The binder covers a mostly helical surface of an ABM domain-containing protein from Actinomycetes, where proline and aromatic side chains lie among charged ones, beside a short stretch of strand.

Target sequence: MPIRVMVSARIQEKDRDAFEEAYRSVTAAVRGTPGHLRDELLRDAEEPGRYVLLAEWESEEAFRAWEDAPGHRETAAPMFPYWSGGGIERRIYDLRARLDGVPSHG

The starting design is a 65-residue minibinder with two helices: MTRAERERQLEELLAAMREGLRELPEEIAGRDPNDPQYRYVARQAPKLYKAAIAWAERELRRVRR

In silico complex, binder last:
């Protein structure tokens, strides 16, 4: 069953560029992991210091196999310092419904 | 970013992570152990702090040669 993993934290203004670069580096290292489908970094439109990492995995089993693997913490390490003091929140959601929009063409 | 700016940034991150790790046992002890969000943080946070500290120390050695 597909899942969504949401990780949120607050990033200080001085660190935002470095954090976004670290995110790109970390996700490049995650790319190709069995069961990993998508990764997105979102910034709150009204509160620019708030970021959400939203990952899509084929199953909770695939995500936990990656999370529990010996190399997981080494892969994620470059991002953690930037958000460790920002009240990290992690949630795992089961996907219950999905509707994909149709691209607009004039 | 200059090398000097990067070194200063890493030093600040490392100090913050060491402080967070030092405070973590008290934070965990003061929270509701039945909160699923809290249980995740309690199981993973010590390991993540340690890995991030090791990473930052390696980066500092690299920047300083």
């Amino acid at each position: 069953m597909p899942i969504r993993v949401m990780v949120s934290a607050r990033i200080q203004e001085k660190d935002r560029d470095a954090f976004e670069e670290a995110y790109r580096s970390v996700t490049a290292a995650v790319r190709g992991t069995p069961g990993h489908l998508r990764d997105e970094l979102l910034r709150d439109a009204e509160e620019p210091g708030r970021y959400v990492l939203l990952a899509e995995w084929e199953s909770e089993e695939a995500f936990r196999a990656w999370e529990d693997a010996p190399g997981h913490r080494e892969t994620a390490a470059p991002m953690f310092p930037y958000w460790s003091g920002g009240g990290i929140e992690r949630r795992i959601y089961d996907l219950r419904a999905r509707l994909d929009g149709v691209p607009s063409h004039g | 970013m200059t090398r000097a700016e990067r070194e200063r940034q890493l030093e600040e991150l490392l100090a913050a992570m060491r402080e967070g790790l030092r405070e973590l046992p008290e934070e965990i002890a003061g929270r509701d152990p039945n909160d699923p969000q809290y249980r995740y943080v309690a199981r993973q946070a010590p390991k993540l702090y340690k890995a991030a500290i090791a990473w930052a120390e390696r980066e500092l050695r690299r920047v300083r040669r």

Every structure and every effect on binding described here comes from computation, not experiment. Residues belong to the binder unless marked as the target's.

Problem: In helix 2, Lys47 lies against target Arg73, and Ala52 against target Phe80 and Pro81. Describe the predicted binding consequence of K47H with A52G.

Solution: Improvement. His47 still meets target Arg73, Gly52 only grazes target Ala77 and Pro81, and Gln9 gains a hydrogen bond to target Asp15. Less charge repulsion and a closer fit may both contribute. Both substitutions are carried forward.

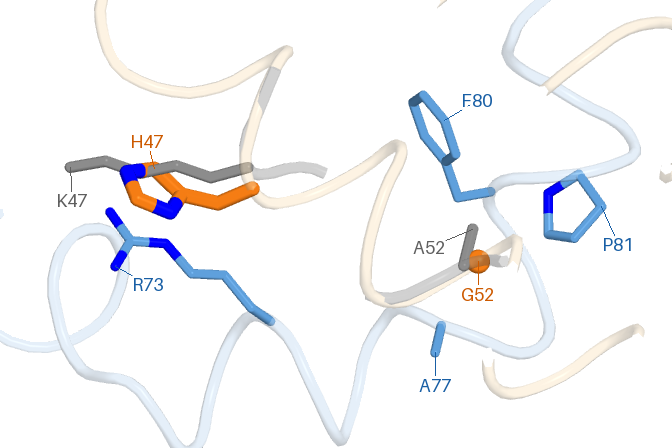
K47H and A52G near target Arg73, Ala77, Phe80 and Pro81, with old side chains gray, new ones orange and target residues blue. The close-ups each come from a single predicted structure, whose polar contacts are dashed; the description keeps to bonds found in a majority of the models.

Problem: His47 rests on target Arg73. What happens to predicted affinity when H47Q is introduced?

Solution: It falls. Glutamine keeps that contact, but Gln44 loses its hydrogen bond to target Asp68. The flat histidine ring may seat this stretch better, and it stays.

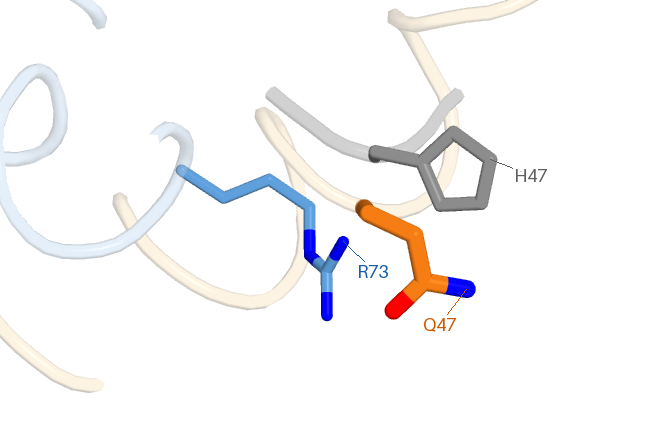
H47Q beside target Arg73.

Problem: Trp55 in helix 2 covers target Ala77, Pro78, Pro81 and Tyr82. Claim: W55R is predicted to bind better than the best design so far. Agree or disagree?

Solution: Disagree; predicted binding is far worse. No reliable bound arrangement emerges. A flexible, charged chain probably cannot replace a broad ring on this largely nonpolar patch.

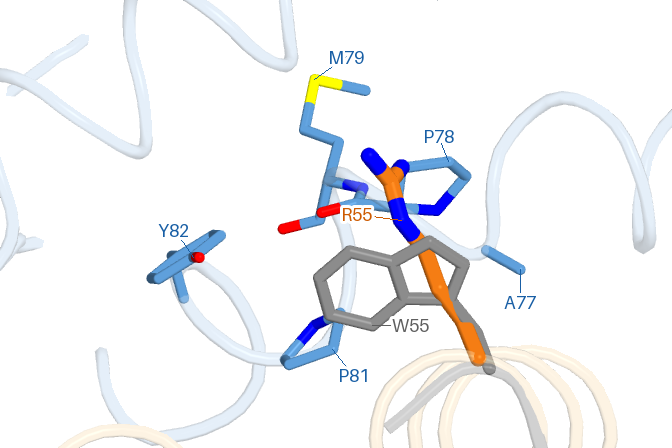
W55R, overlaid on the earlier pose, with target Ala77, Pro78, Pro81 and Tyr82.

Problem: Gln44 in helix 2 touches target Glu67 and hydrogen-bonds to target Asp68 and Arg73, while Gly52 skims target Ala77 and Pro81. After Q44K and G52R, how well is the mutant expected to bind?

Solution: Far less well than before. It cannot be placed with confidence. Arginine may not fit, and lysine may disrupt the hydrogen bonds, but their effects cannot be separated.

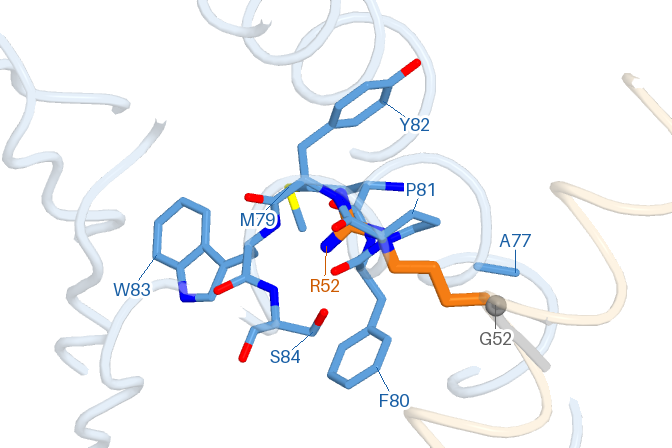
G52R, overlaid on the earlier pose, with target Ala77, Phe80 and Pro81.

Problem: Gln9 in helix 1 hydrogen-bonds to target Asp15. Describe the predicted binding consequence of Q9A.

Solution: Decline. Ala9 makes no lasting contact, Arg6 loses its hydrogen bond to target Tyr82, and Met17 leaves target Phe80. The glutamine may help hold helix 1 in place.

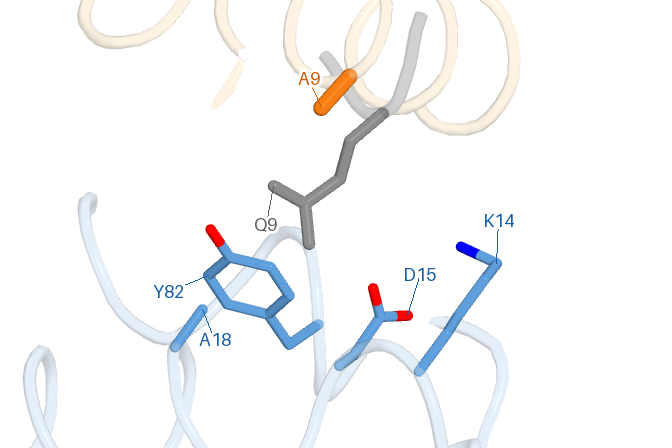
Q9A near target Lys14, Asp15 and Tyr82.

Problem: Trp55 spans target Ala77, Pro78, Pro81 and Tyr82. What happens to predicted affinity with W55L?

Solution: It falls steeply, and the binder's placement becomes uncertain. Leucine is nonpolar too, so the size and shape of tryptophan probably matter, as fits the tendency of prolines to stack on aromatic rings.

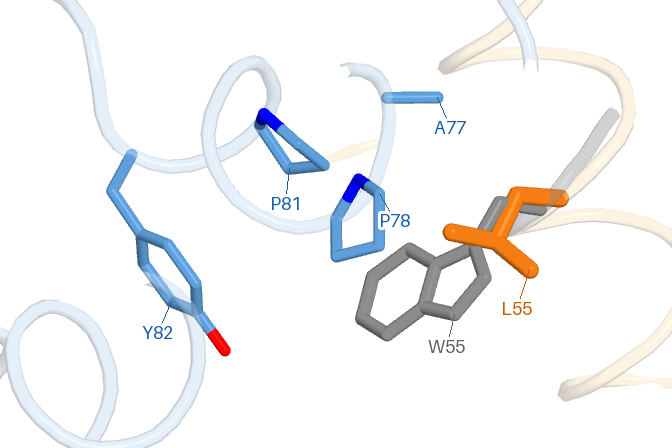
W55L with target Ala77, Pro78, Pro81 and Tyr82.

Problem: Ala15 in helix 1 has no regular target contact. Claim: A15V improves predicted binding. Agree or disagree?

Solution: Disagree; the prediction is about equal. Valine does not engage the target either, which likely explains the indifference. Ala15 stays.

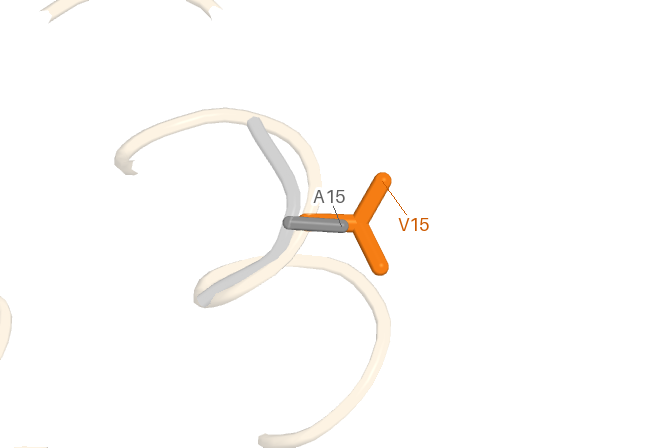
A15V, with no target residue close enough to draw.

Problem: Gln37 in helix 2 touches target Glu89 and hydrogen-bonds to the backbone of target Arg90, while Trp55 covers the patch around target Pro78. After Q37Y and W55Y, how well is the mutant expected to bind?

Solution: Much less well, with no dependable model of the complex. Losing the backbone bond, shrinking the ring at 55, or both could be responsible.

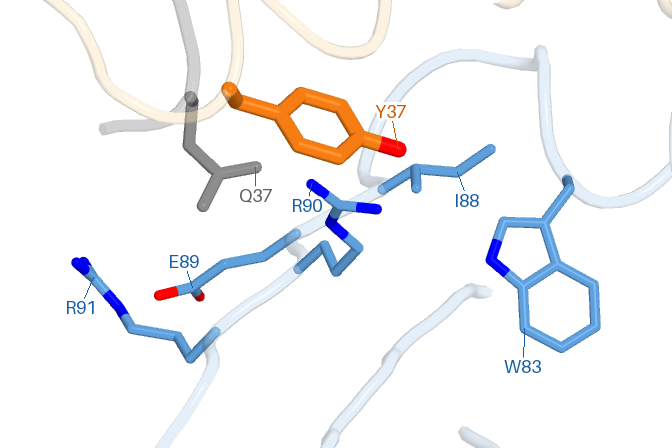
Q37Y near target Glu89, Arg90 and Arg91.

Problem: Leu48 in helix 2 nestles against target Arg73 and Phe80. Describe the predicted binding consequence of L48F.

Solution: Decline. The new contacts are uncertain, but a rigid phenyl ring may be too bulky for the space leucine fills.

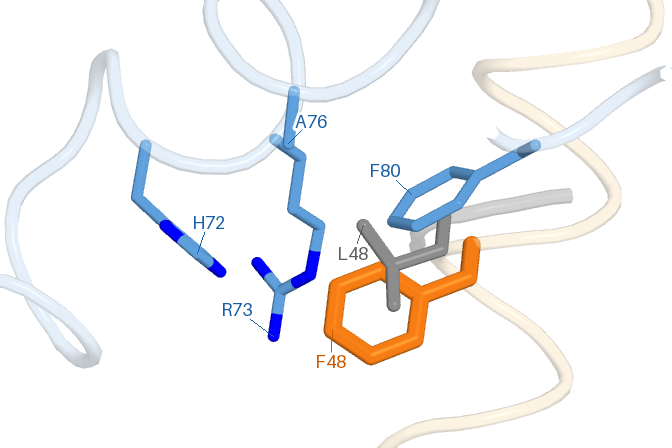
L48F among target His72, Arg73, Ala76 and Phe80.

Problem: Neither Ala42 in helix 2 nor Arg65 at the chain's end consistently touches the target. What happens to predicted affinity when A42S and R65A are introduced?

Solution: It rises. Neither new residue engages the target, so the contacts do not explain the gain. This mutant becomes the best design so far.

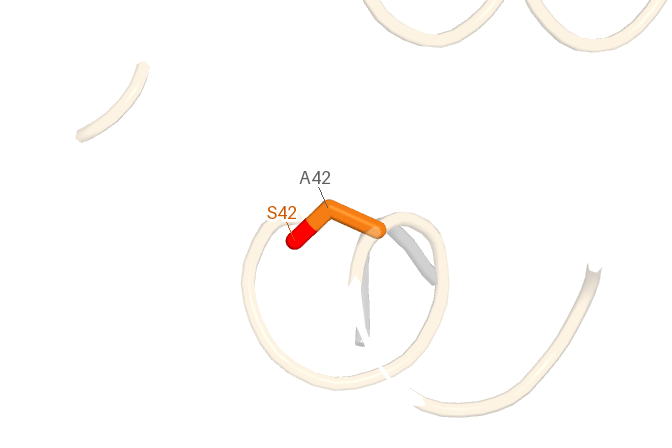
A42S, with no target residue near enough to show.

Problem: Gly52 brushes target Ala77 and Pro81. Claim: G52A is predicted to bind better than the best design so far. Agree or disagree?

Solution: Disagree; it is predicted to bind worse. Alanine again presses against target Phe80 and Pro81, but its methyl group may hold the helix away from the surface. More contact need not mean a better fit.

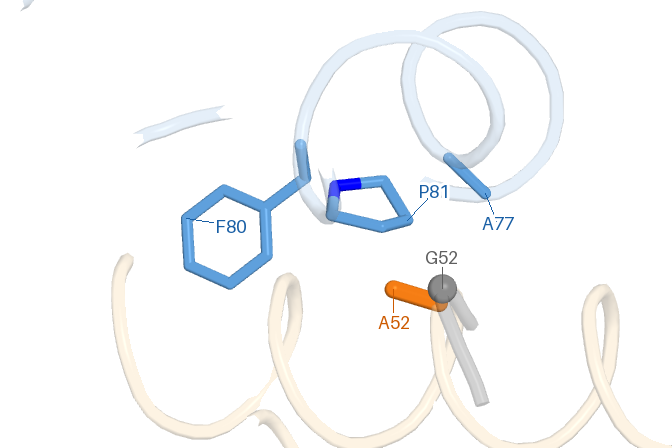
G52A facing target Ala77, Phe80 and Pro81.

Problem: Gly52 lightly meets target Ala77 and Pro81, and Ala65 has no lasting target partner. After G52A and A65R, how well is the mutant expected to bind?

Solution: Less well than before. Ala52 meets target Phe80 and Pro81, while Arg65 stays unengaged. G52A alone also lowers predicted binding, so it may account for this result.

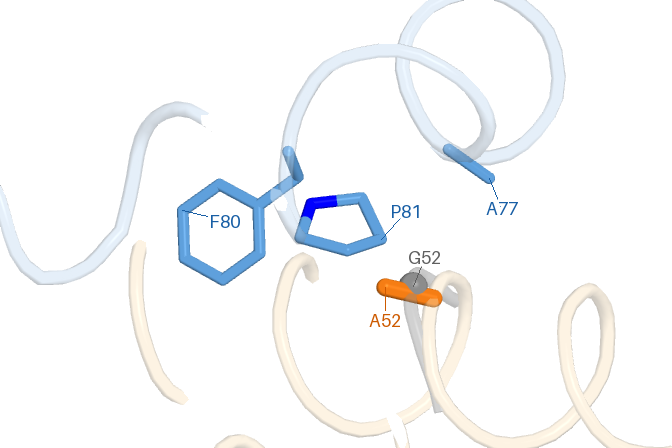
G52A in the double mutant, with target Ala77, Phe80 and Pro81.

Problem: In helix 1, Gln9 hydrogen-bonds to target Asp15 and Met17 touches target Pro81. Describe the predicted binding consequence of Q9H with M17L.

Solution: Decline. The drop is large. His9 leans on and hydrogen-bonds to target Tyr82, which loses its bond to Arg6, and Leu17 contacts target Phe80 and Pro81. The rearranged hydrogen bonds may be costly, though leucine could share the blame.

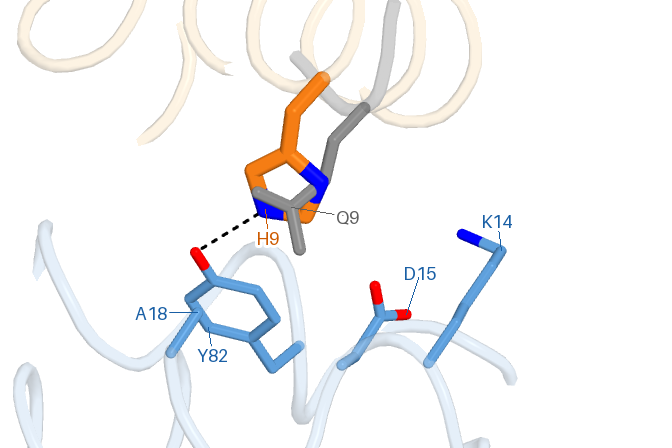
Q9H near target Asp15 and Tyr82.

Problem: His47 lies on target Arg73, and Gly52 grazes target Ala77 and Pro81. What happens to predicted affinity with H47K and G52A?

Solution: It falls sharply, leaving no trustworthy placement. The loss exceeds that of G52A alone, suggesting that lysine adds its own penalty, plausibly repulsion from target Arg73.

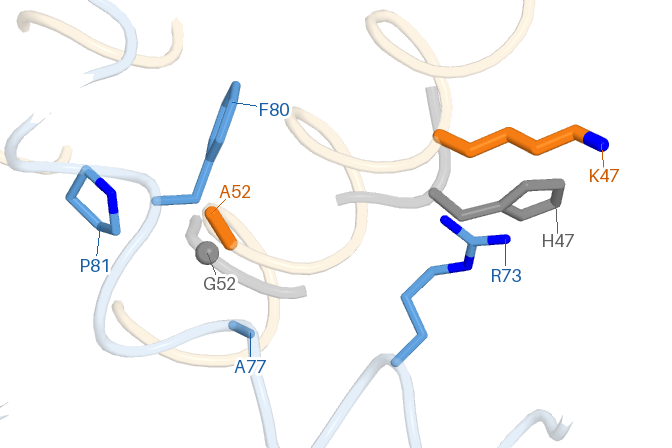
H47K and G52A with target Arg73, Ala77, Phe80 and Pro81.

Problem: Gln37 meets target Glu89 and the backbone of target Arg90, while Tyr49, also in helix 2, touches target Phe80 and Ser84. Claim: Q37H with Y49I improves predicted binding. Agree or disagree?

Solution: Disagree; predicted binding is far worse, and the bound arrangement is unclear. Histidine may miss the backbone hydrogen bond and isoleucine may lack tyrosine's reach, but neither is tested alone.

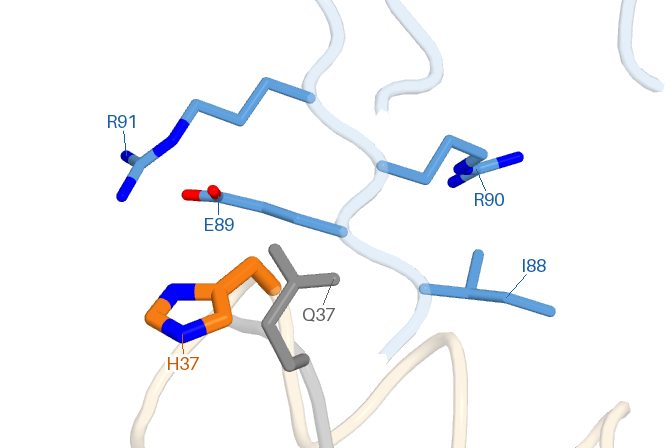
Q37H beside target Glu89 and Arg90.

Problem: Tyr40 in helix 2 lies across target Ile88 and Arg90. After Y40D, how well is the mutant expected to bind?

Solution: Far less well, with no convincing complex. Aspartate gives up the ring's packing surface, and its charge may be unwelcome near target Glu67.

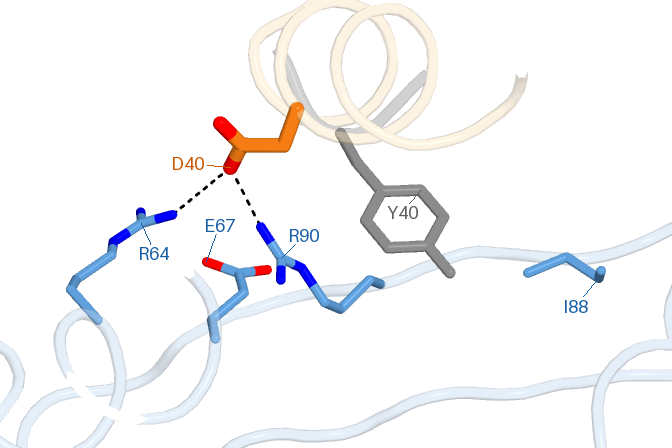
Y40D among target Arg64, Glu67, Ile88 and Arg90.

Problem: Gln44 touches target Glu67 and hydrogen-bonds to target Asp68. Describe the predicted binding consequence of Q44S.

Solution: Decline. Serine keeps neither contact. Though polar, it is probably too short to bridge the gap.

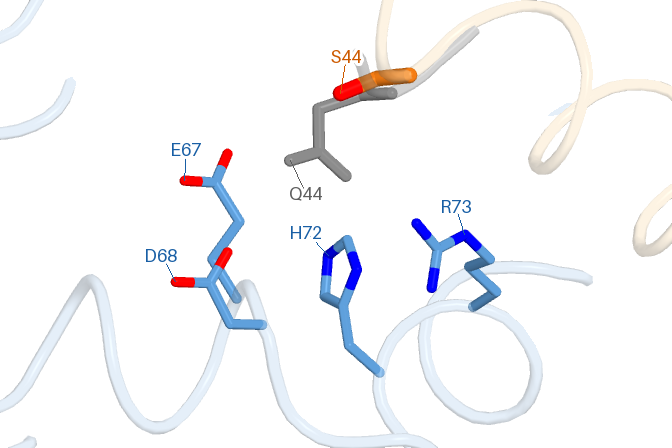
Q44S near target Glu67, Asp68 and Arg73.

Problem: Ala45 in helix 2 makes no persistent target contact. What happens to predicted affinity when A45L is introduced?

Solution: It rises greatly. Leu45 reaches target Phe80, and burying more nonpolar surface apparently outweighs the loss of a salt bridge between Arg43 and target Asp68. The substitution is kept.

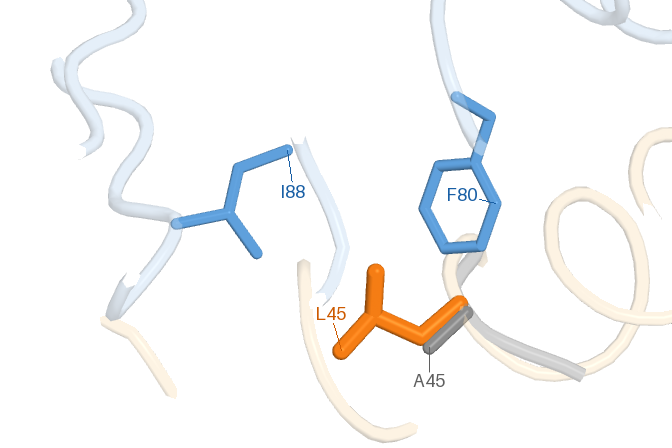
A45L with target Phe80 and Ile88.

The best design overall carries A42S, A45L, K47H, A52G and R65A, and is predicted to bind far better than the start, with a confidently modelled interface.

Final sequence: MTRAERERQLEELLAAMREGLRELPEEIAGRDPNDPQYRYVSRQLPHLYKAGIAWAERELRRVRA

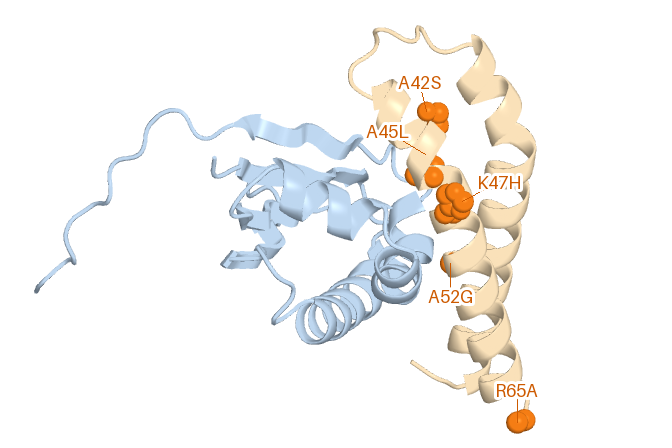
The final complex, with the target pale blue, the binder pale orange and side chains that differ from the start as orange spheres.

The predictions favor a closely fitted nonpolar center. Leu45, Leu48, Tyr49 and Met17 gather around target Phe80, while Trp55 spreads a large aromatic ring over target Pro78 and Pro81, and Leu13 meets target Pro81 and Tyr82. Of the residues tried, glycine does best at 52, and histidine at 47 beside target Arg73.

Around that center, they favor an aromatic Tyr40 on target Ile88 and Arg90, and polar side chains long enough to hydrogen-bond: Gln9 to target Asp15, Gln44 to target Asp68 and, less certainly, Gln37 to the backbone of target Arg90. They argue against positive charge at 47, added bulk at 48 or 52, shortening at 9 or 44, aspartate at 40, and giving up the tryptophan at 55.